# Side-chain swaps in a minibinder against an mRNA interferase

The starting design was a 79-residue minibinder that laid a three-stranded sheet against its target, an mRNA interferase.

Target sequence: MTMIVKRGDIFYADLSPVVGSEQGGIRPVVIIQNDIGNKYSPTVIVAAITSQINKAKLPTHVEISSIDYGLNKDSVVLLEQIRTLDKKRLKEKIGRMKDEDMALVDEALLISVGLHHR

Starting binder sequence: GEEVSLEDYLARKEAEIKKAPEPIRKEIESLKKKYGPRGRAIVQPNRDDDTGEERYDVLVAVREGNKISISVEPFYLKQ

Folding the sequences together gives this model.
């Protein structure tokens, strides 16, 4: 049951809350935790991906193309919505973020945590 | 809501730090000293999927040039 998890991987993950979870709370996420943490921690850090937003509304949003990643619709990575998940919540891997998109994710993450140069 | 402002997101993270138990707040202070202005700590309350125990996930983000390194360590409350 060992799963290899690398920064930039895209997984479906169960994001259901502990109480009152909604049916089918499986959603795509991107792994943003460093690879030392990914190897040794039972927990990972992810950013949510949503298809309900067609354009970025915040500097922490990164638009990604459905064609690039086998998603149903063009989507947005939400770096203001990072979550920690037990690795067991990760289901199947569906892809890996391209380097150019991951660079935008890094920039958005810096903004989200207040470490950007602005 | 559909539109979560960055200010609202950051305010919630600060509030979660203030609500954290003293051992967690001390860990955050230690991390602030270790990394200085290049680091940030974020706390997320969580629950262990196997045991149901409540815990606090402490995230440490460190700027390394134009890149960011982020990791998490879970801390369990004694029951």
């Amino acid at each position: 049951m060992t799963m290899i998890v690398k920064r930039g991987d895209i997984f479906y993950a169960d994001l259901s809350p502990v109480v009152g979870s909604e049916q089918g709370g499986i959603r795509p996420v991107v792994i943003i935790q460093n690879d030392i943490g990914n190897k040794y921690s039972p927990t990972v850090i992810v950013a949510a991906i949503t298809s309900q937003i067609n354009k970025a509304k915040l500097p922490t949003h990164v638009e990604i193309s459905s064609i690039d990643y086998g998603l149903n619709k063009d989507s947005v990575v939400l770096l203001e919505q990072i979550r920690t998940l037990d690795k067991k919540r990760l289901k199947e891997k569906i892809g890996r973020m391209k380097d150019e998109d991951m660079a935008l994710v890094d920039e958005a993450l810096l903004i989200s945590v207040g470490l950007h140069h602005r | 809501g559909e539109e979560v402002s960055l200010e609202d997101y950051l305010a919630r993270k600060e509030a979660e730090i203030k609500k954290a138990p003293e051992p967690i707040r001390k860990e955050i202070e230690s991390l602030k000293k270790k990394y200085g202005p290049r680091g940030r700590a974020i706390v997320q309350p969580n629950r262990d999927d196997d045991t149901g125990e409540e815990r606090y996930d402490v995230l440490v983000a460190v700027r390394e040039g134009n890149k960011i390194s982020i990791s998490v360590e879970p801390f369990y409350l004694k029951q």

On the binder's first strand, Arg40, Gln44 and Asn46 hydrogen-bonded to the target backbone, and the following loop met target Asp86, Lys88 and Arg89. The other strands covered a hydrophobic surface that included target Ile32, Ile45, Leu109, Leu110 and Val113.

All structures, and all verdicts on whether binding rose, fell or held, were computed rather than measured. Each candidate was made from, and compared with, the best design so far, called the incumbent.

## 1. E3P, D50Y, S71V

Binder Asp50 had formed a salt bridge with target Lys88, Ser71 had grazed the target, and Glu3 had made no lasting contact. The swaps were predicted to weaken the association greatly. The candidate could not be placed reliably, leaving the loss of the charge pair as only a possible cause.

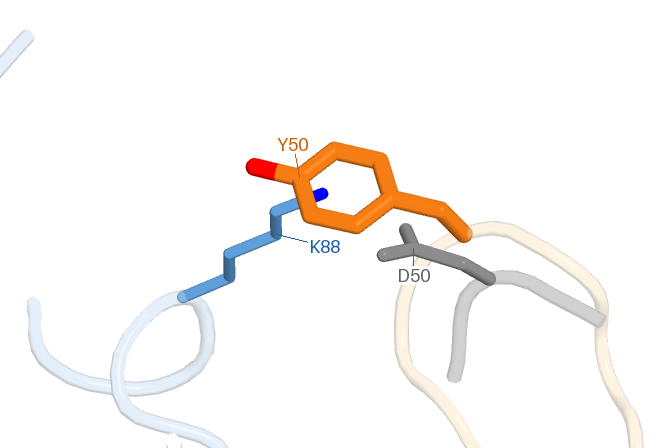
D50Y laid onto the earlier pose near target Lys88, with the old side chain gray, the new one orange and the target blue. Each close-up shows one of several predicted models, with close polar atoms joined by dashes; some don't hold up in repeat predictions, and the text doesn't count them.

## 2. K13Y, D49A, I70L

Binder Lys13 had lacked a steady partner, Asp49 had paired with target Arg89 while lying against Asp86, and binder Ile70 had touched target Ile32 and Ile45. In predicted affinity this candidate came out ahead, and it became the incumbent.

Ala49 kept a backbone hydrogen bond to target Asp86 without the like charge. Leu70 retained backbone pairing with target Asn34 and reached Leu109, while binder Tyr13 made only glancing contact. Less repulsion and a better hydrophobic fit may both have helped.

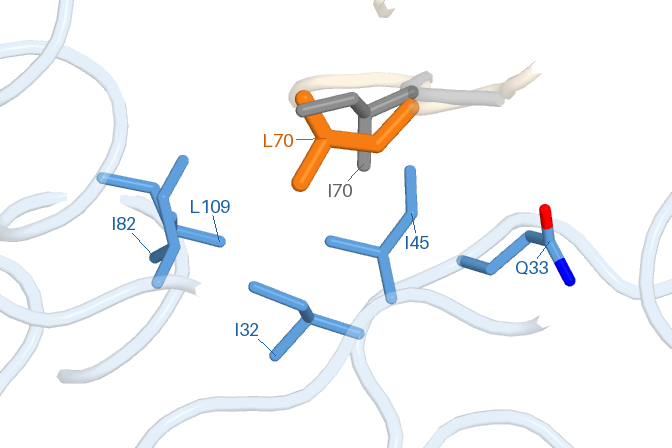
I70L among target Ile32, Ile45 and Leu109.

## 3. L10N, Q44S, S71N

Binder Leu10 had rested on target Val113, Gln44 had hydrogen-bonded to target Ile82 and Thr84, and Ser71 had been peripheral. With these swaps, the target was expected to be held far more weakly. Both asparagines made only faint contact, and Ser44 was probably too short to reach the glutamine's partners.

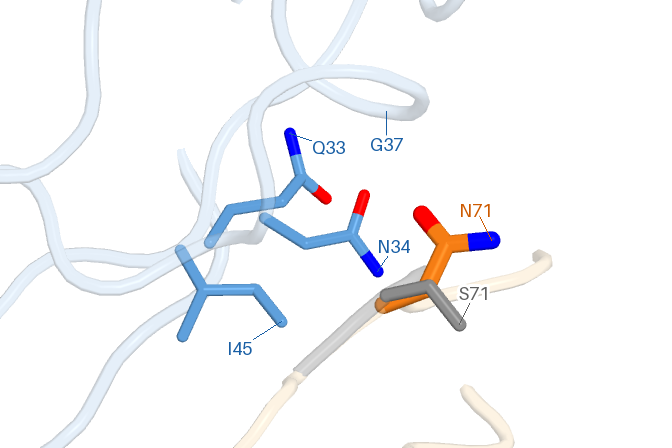
S71N beside target Gln33, Asn34 and Gly37.

## 4. R40L, D50Y, I68Q, L70M

Binder Arg40 had bonded to the backbone of target Val113, Asp50 had paired with target Lys88, and Ile68 and Leu70 had shared target Leu109. With these swaps included, the binder was predicted to underperform the incumbent badly. No dependable complex emerged; removing polar partners while putting an amide against hydrophobic residues may have been responsible.

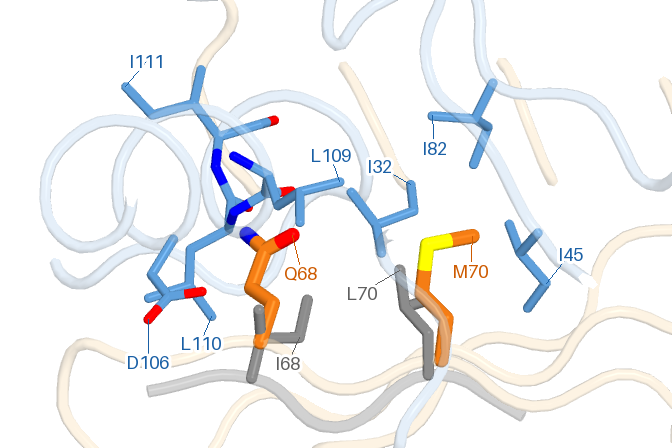
L70M and I68Q laid onto the earlier pose near target Ile32, Leu109 and Leu110.

## 5. L10I, Q44N, D50W

Binder Leu10, Gln44 and Asp50 had engaged target Val113, the Ile82–Thr84 stretch and Lys88, respectively. The candidate was modelled as binding far less avidly than the incumbent. All the new side chains merely skimmed the target. Asparagine keeps glutamine's amide but is a carbon shorter, suggesting that reach mattered, although the salt bridge disappeared too.

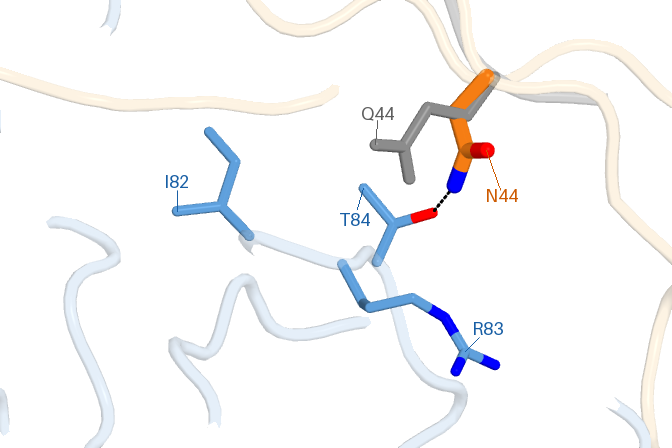
Q44N opposite target Ile82, Arg83 and Thr84.

## 6. L6R, I42L, D57R, R63K

Binder Leu6 had touched target Thr60, and Ile42 had brushed target Val113. Binder Asp57 and Arg63 had bonded to target Thr84 and the Leu115 backbone, respectively. The swaps severely compromised predicted affinity.

Lys63 traded target Leu115 for Arg118. Despite new packing by Arg6 and Leu42, binder Gln44 and Asn46 lost their bonds to the target's Thr84 backbone, perhaps disturbed by the bulky Arg57.

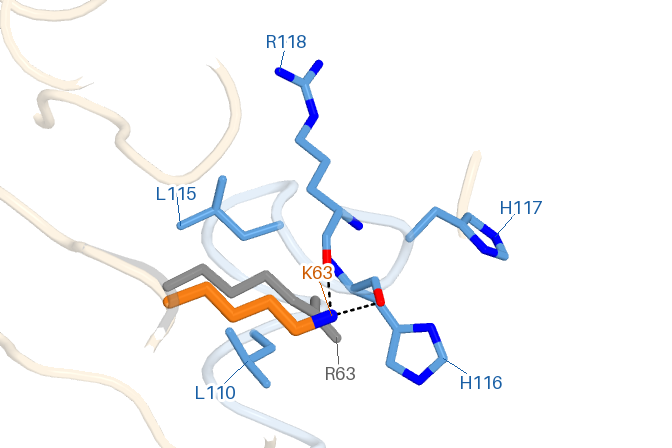
R63K near target Leu110, Leu115 and Arg118.

## 7. Q44A, R63Q, I68V, V72L

Binder Gln44 and Arg63 had gripped the target backbone, Ile68 had covered target Leu109 and Leu110, and Val72 had nestled among target Thr43, Ile45 and Thr84. Relative to the incumbent, the computed association was much weaker. No trustworthy arrangement was found, though alanine's inability to make side-chain hydrogen bonds plausibly contributed.

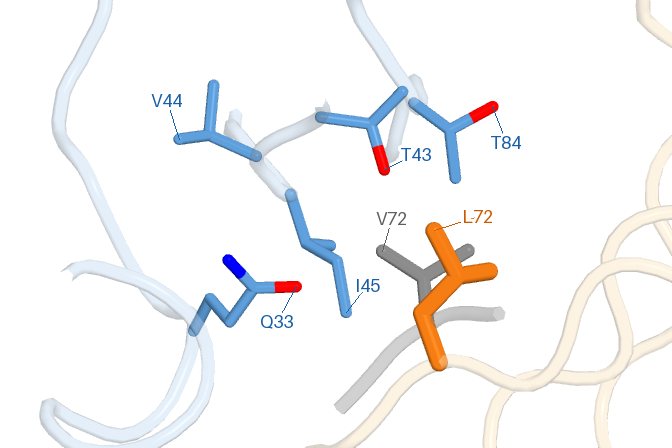
V72L among target Thr43, Ile45 and Thr84.

## 8. L6Y, G39V, A49P, R63Q

Binder Leu6 had met target Thr60, Ala49 had bonded to target Asp86, and Arg63 had held target Leu115, which binder Gly39 grazed. Predicted affinity came out far behind the incumbent's.

Pro49, which lacks a backbone amide hydrogen, lost the bond to target Asp86, and Gln63 exchanged target Leu115 for His116. These changes, with lost bonds to target Thr84, probably outweighed Tyr6's contact with target Ile111.

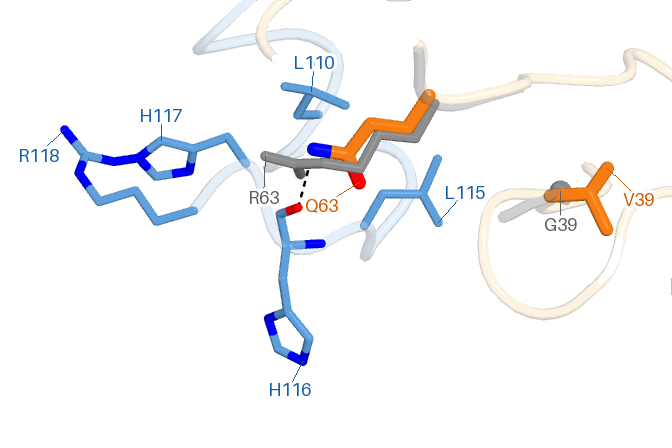
R63Q and G39V near target Leu110, Leu115 and His116.

## 9. L10S, R40H, Q44H, D48P

Binder Leu10 and Arg40 had contacted target Val113, Gln44 had bonded to target Ile82 and Thr84, and Asp48 had sat near target Asp86. The modelled hold on the target became much weaker, and the binding geometry was uncertain. Proline may have distorted the first strand, cancelling any benefit of removing a like charge.

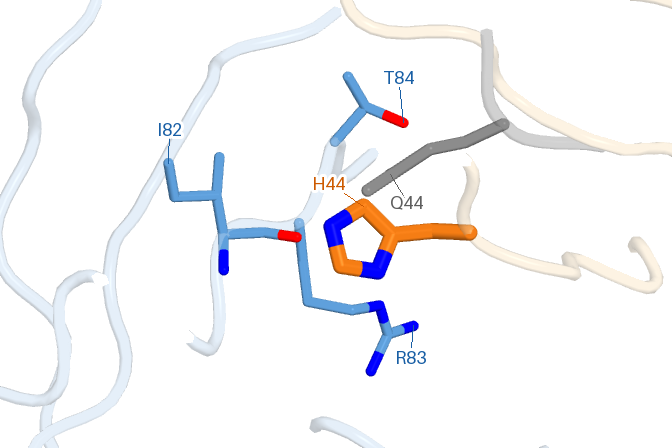
Q44H beside target Ile82, Arg83 and Thr84.

## 10. L10Y, R40Y, I42M, R63M

Binder Leu10, Arg40 and, more loosely, Ile42 had gathered around target Val113, while Arg63 had bonded to target Leu115. This combination was expected to underperform the incumbent.

Tyr10 gained a bond to target Ile111, and Met42 settled against target Val113. Met63 preserved much of the packing, but both arginines' bonds to the target backbone were gone, a likely cost.

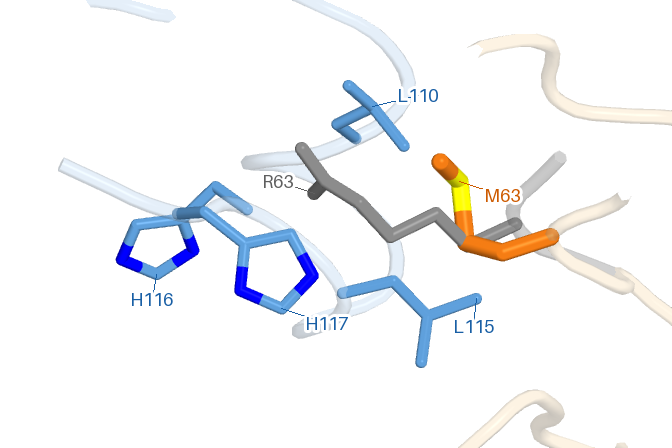
R63M near target Leu110, Leu115 and His117.

## 11. R12M, A49P, R63Q, V72L

Binder Arg12 had made no persistent contact, whereas Ala49, Arg63 and Val72 had engaged target Asp86, Leu115 and Ile45, respectively. The candidate was predicted to bind much less avidly. It gave no reliable contacts to explain this, although every swap except R12M had appeared in an earlier losing combination.

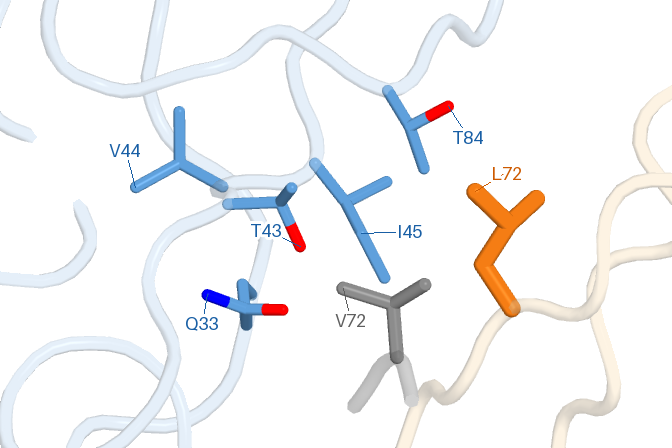
V72L beside target Gln33, Thr43 and Ile45.

## 12. Y13F, A61E, S69Q

Binder Tyr13 had skirted the target, Ala61 had lain against target Val113, and Ser69 had bonded to target Asn34. The swaps sharply reduced computed affinity. The complex was poorly defined, but a large, charged glutamate seemed ill suited to alanine's hydrophobic contact.

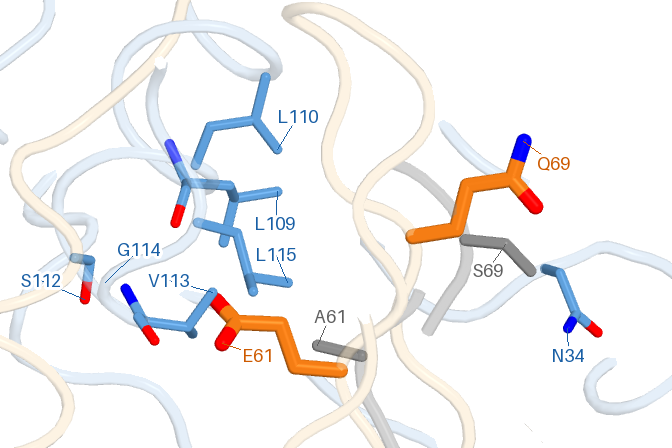
A61E and S69Q laid onto the earlier pose near target Val113 and Asn34.

## 13. R40V, D57L, R63Y, I68L

Binder Arg40, Asp57 and Arg63 had hydrogen-bonded to target Val113, Thr84 and Leu115, respectively, and Ile68 had leaned on target Leu109 and Leu110. The predicted association weakened greatly. No convincing placement resulted; stripping out several polar anchors together was a plausible cause.

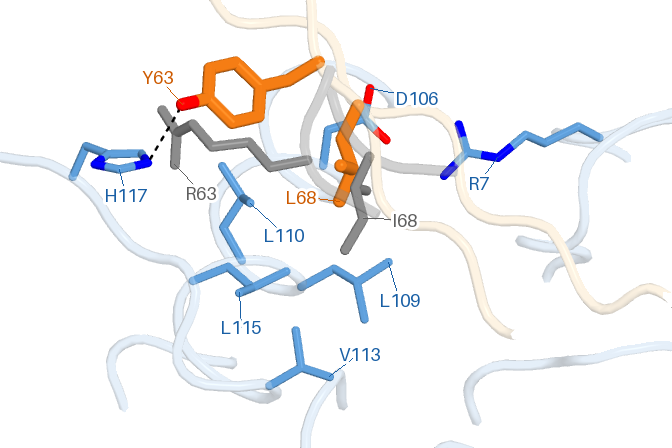
I68L and R63Y near target Leu109, Leu110 and Leu115.

## 14. Y9L, I42M, I68V, S69D

Binder Tyr9 had touched target Glu80 and Gln81, and Ile42 had scarcely reached target Val113. Ile68 had covered target Asp106, Leu109 and Leu110, and Ser69 had bonded to target Asn34. Predicted affinity came out ahead, making this candidate the incumbent.

Leu9 contacted target Glu80 and Ser112, and Met42 pressed against target Val113. The Val68 backbone bonded to target Arg7, while Asp69 added packing to the bond with target Asn34. A closer overall fit probably helped, but no swap could be credited alone, and I42M and I68V had also occurred in losing candidates.

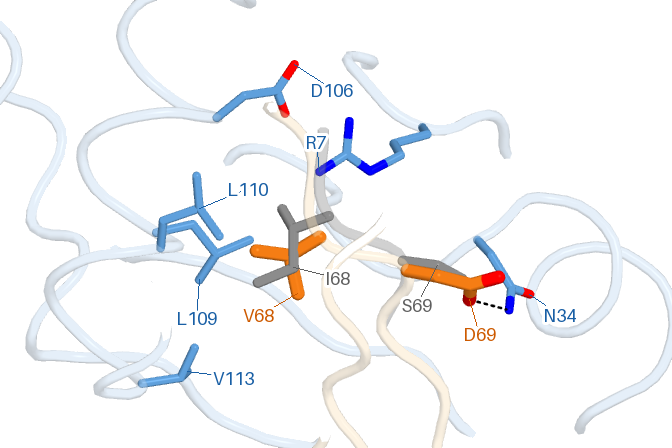
I68V and S69D near target Arg7, Asn34, Leu109 and Leu110.

## 15. L9Q, A49R, R63D, L70N

Binder Leu9, Ala49 and Arg63 had engaged target Glu80, Asp86 and Leu115, respectively, and Leu70 had sat among target Ile32, Ile45 and Leu109. With these swaps, the target was expected to be held more weakly.

Asn70 bonded to target Arg7 but gave up Ile45 and Leu109. Binder Asp63 lost the bonds to the target backbone, Gln9 loosened, and Arg49 approached the like-charged target Lys91. Any of these could have contributed.

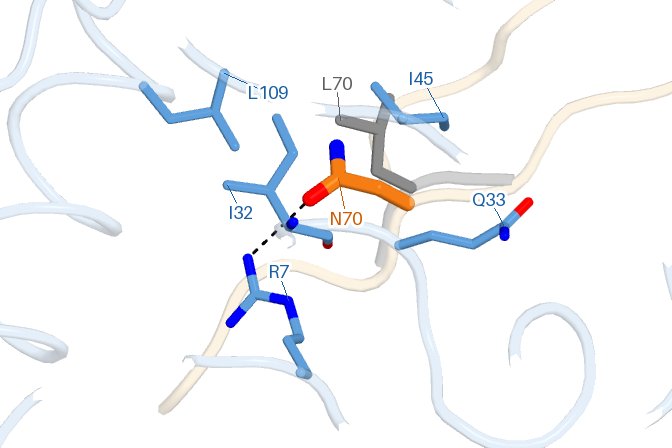
L70N among target Arg7, Ile32, Ile45 and Leu109.

## 16. E2Q, L10A, D69R, P74H

Binder Glu2 had lacked steady contact, Leu10 had touched target Gly114, Asp69 had bonded to target Asn34, and Pro74 had brushed target Thr43. The candidate was predicted to track the incumbent closely, and the swaps were not kept.

Arg69 preserved the bond to target Asn34, and Gln2 hardly engaged. His74 bonded to target Thr43, possibly offsetting the contact lost with Ala10.

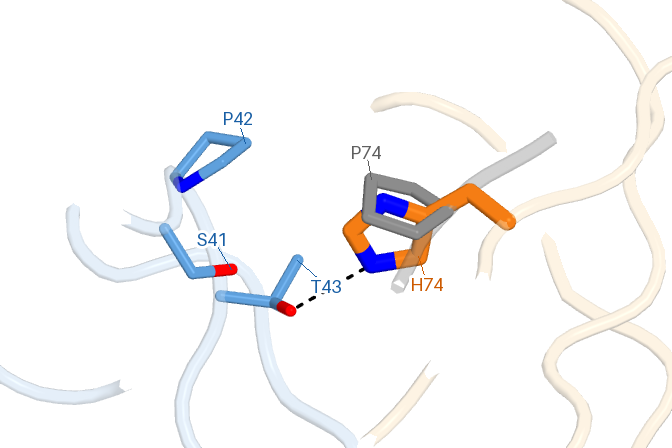
P74H beside target Ser41, Pro42 and Thr43.

## The best design and what the target favored

Candidate 14 was best overall, with far better predicted binding than the start and a confidently modelled interface. It carried K13Y, D49A and I70L together with Y9L, I42M, I68V and S69D.

Final binder sequence: GEEVSLEDLLARYEAEIKKAPEPIRKEIESLKKKYGPRGRAMVQPNRDADTGEERYDVLVAVREGNKVDLSVEPFYLKQ

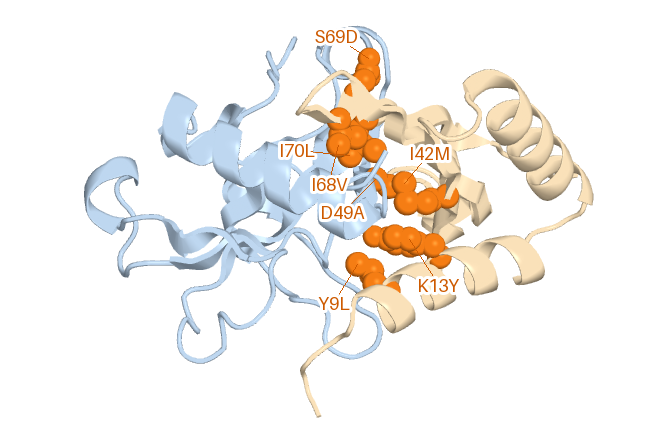
The final complex, with the target pale blue, the binder pale orange and side chains differing from the start as orange spheres.

Because swaps always came in groups, preferences at single positions remained inferences. The predictions favored polar binder side chains able to reach the target backbone: Gln44 and Asn46 along target Ile82–Thr84, and Arg40 and Arg63 along target Val113–His116. They also favored hydrophobic cover, with Met42 and a small Ala61 on target Val113, and Leu59, Val68, Leu70 and Val72 across the patch containing target Ile45, Leu109 and Leu110.

Near the binder's loop, the preferred pattern was a neutral Ala49 with a free backbone amide, Arg55 opposite target Asp86, Asp50 opposite target Lys88, and Asp57 bonded to target Thr84. Binder position 69 appeared to accept either charge while bonding to target Asn34.

The predictions argued against replacing binder Arg40, Gln44 or Arg63, and against proline at 49, aromatics at 50, glutamate at 61 and polar amides at 68 or 70.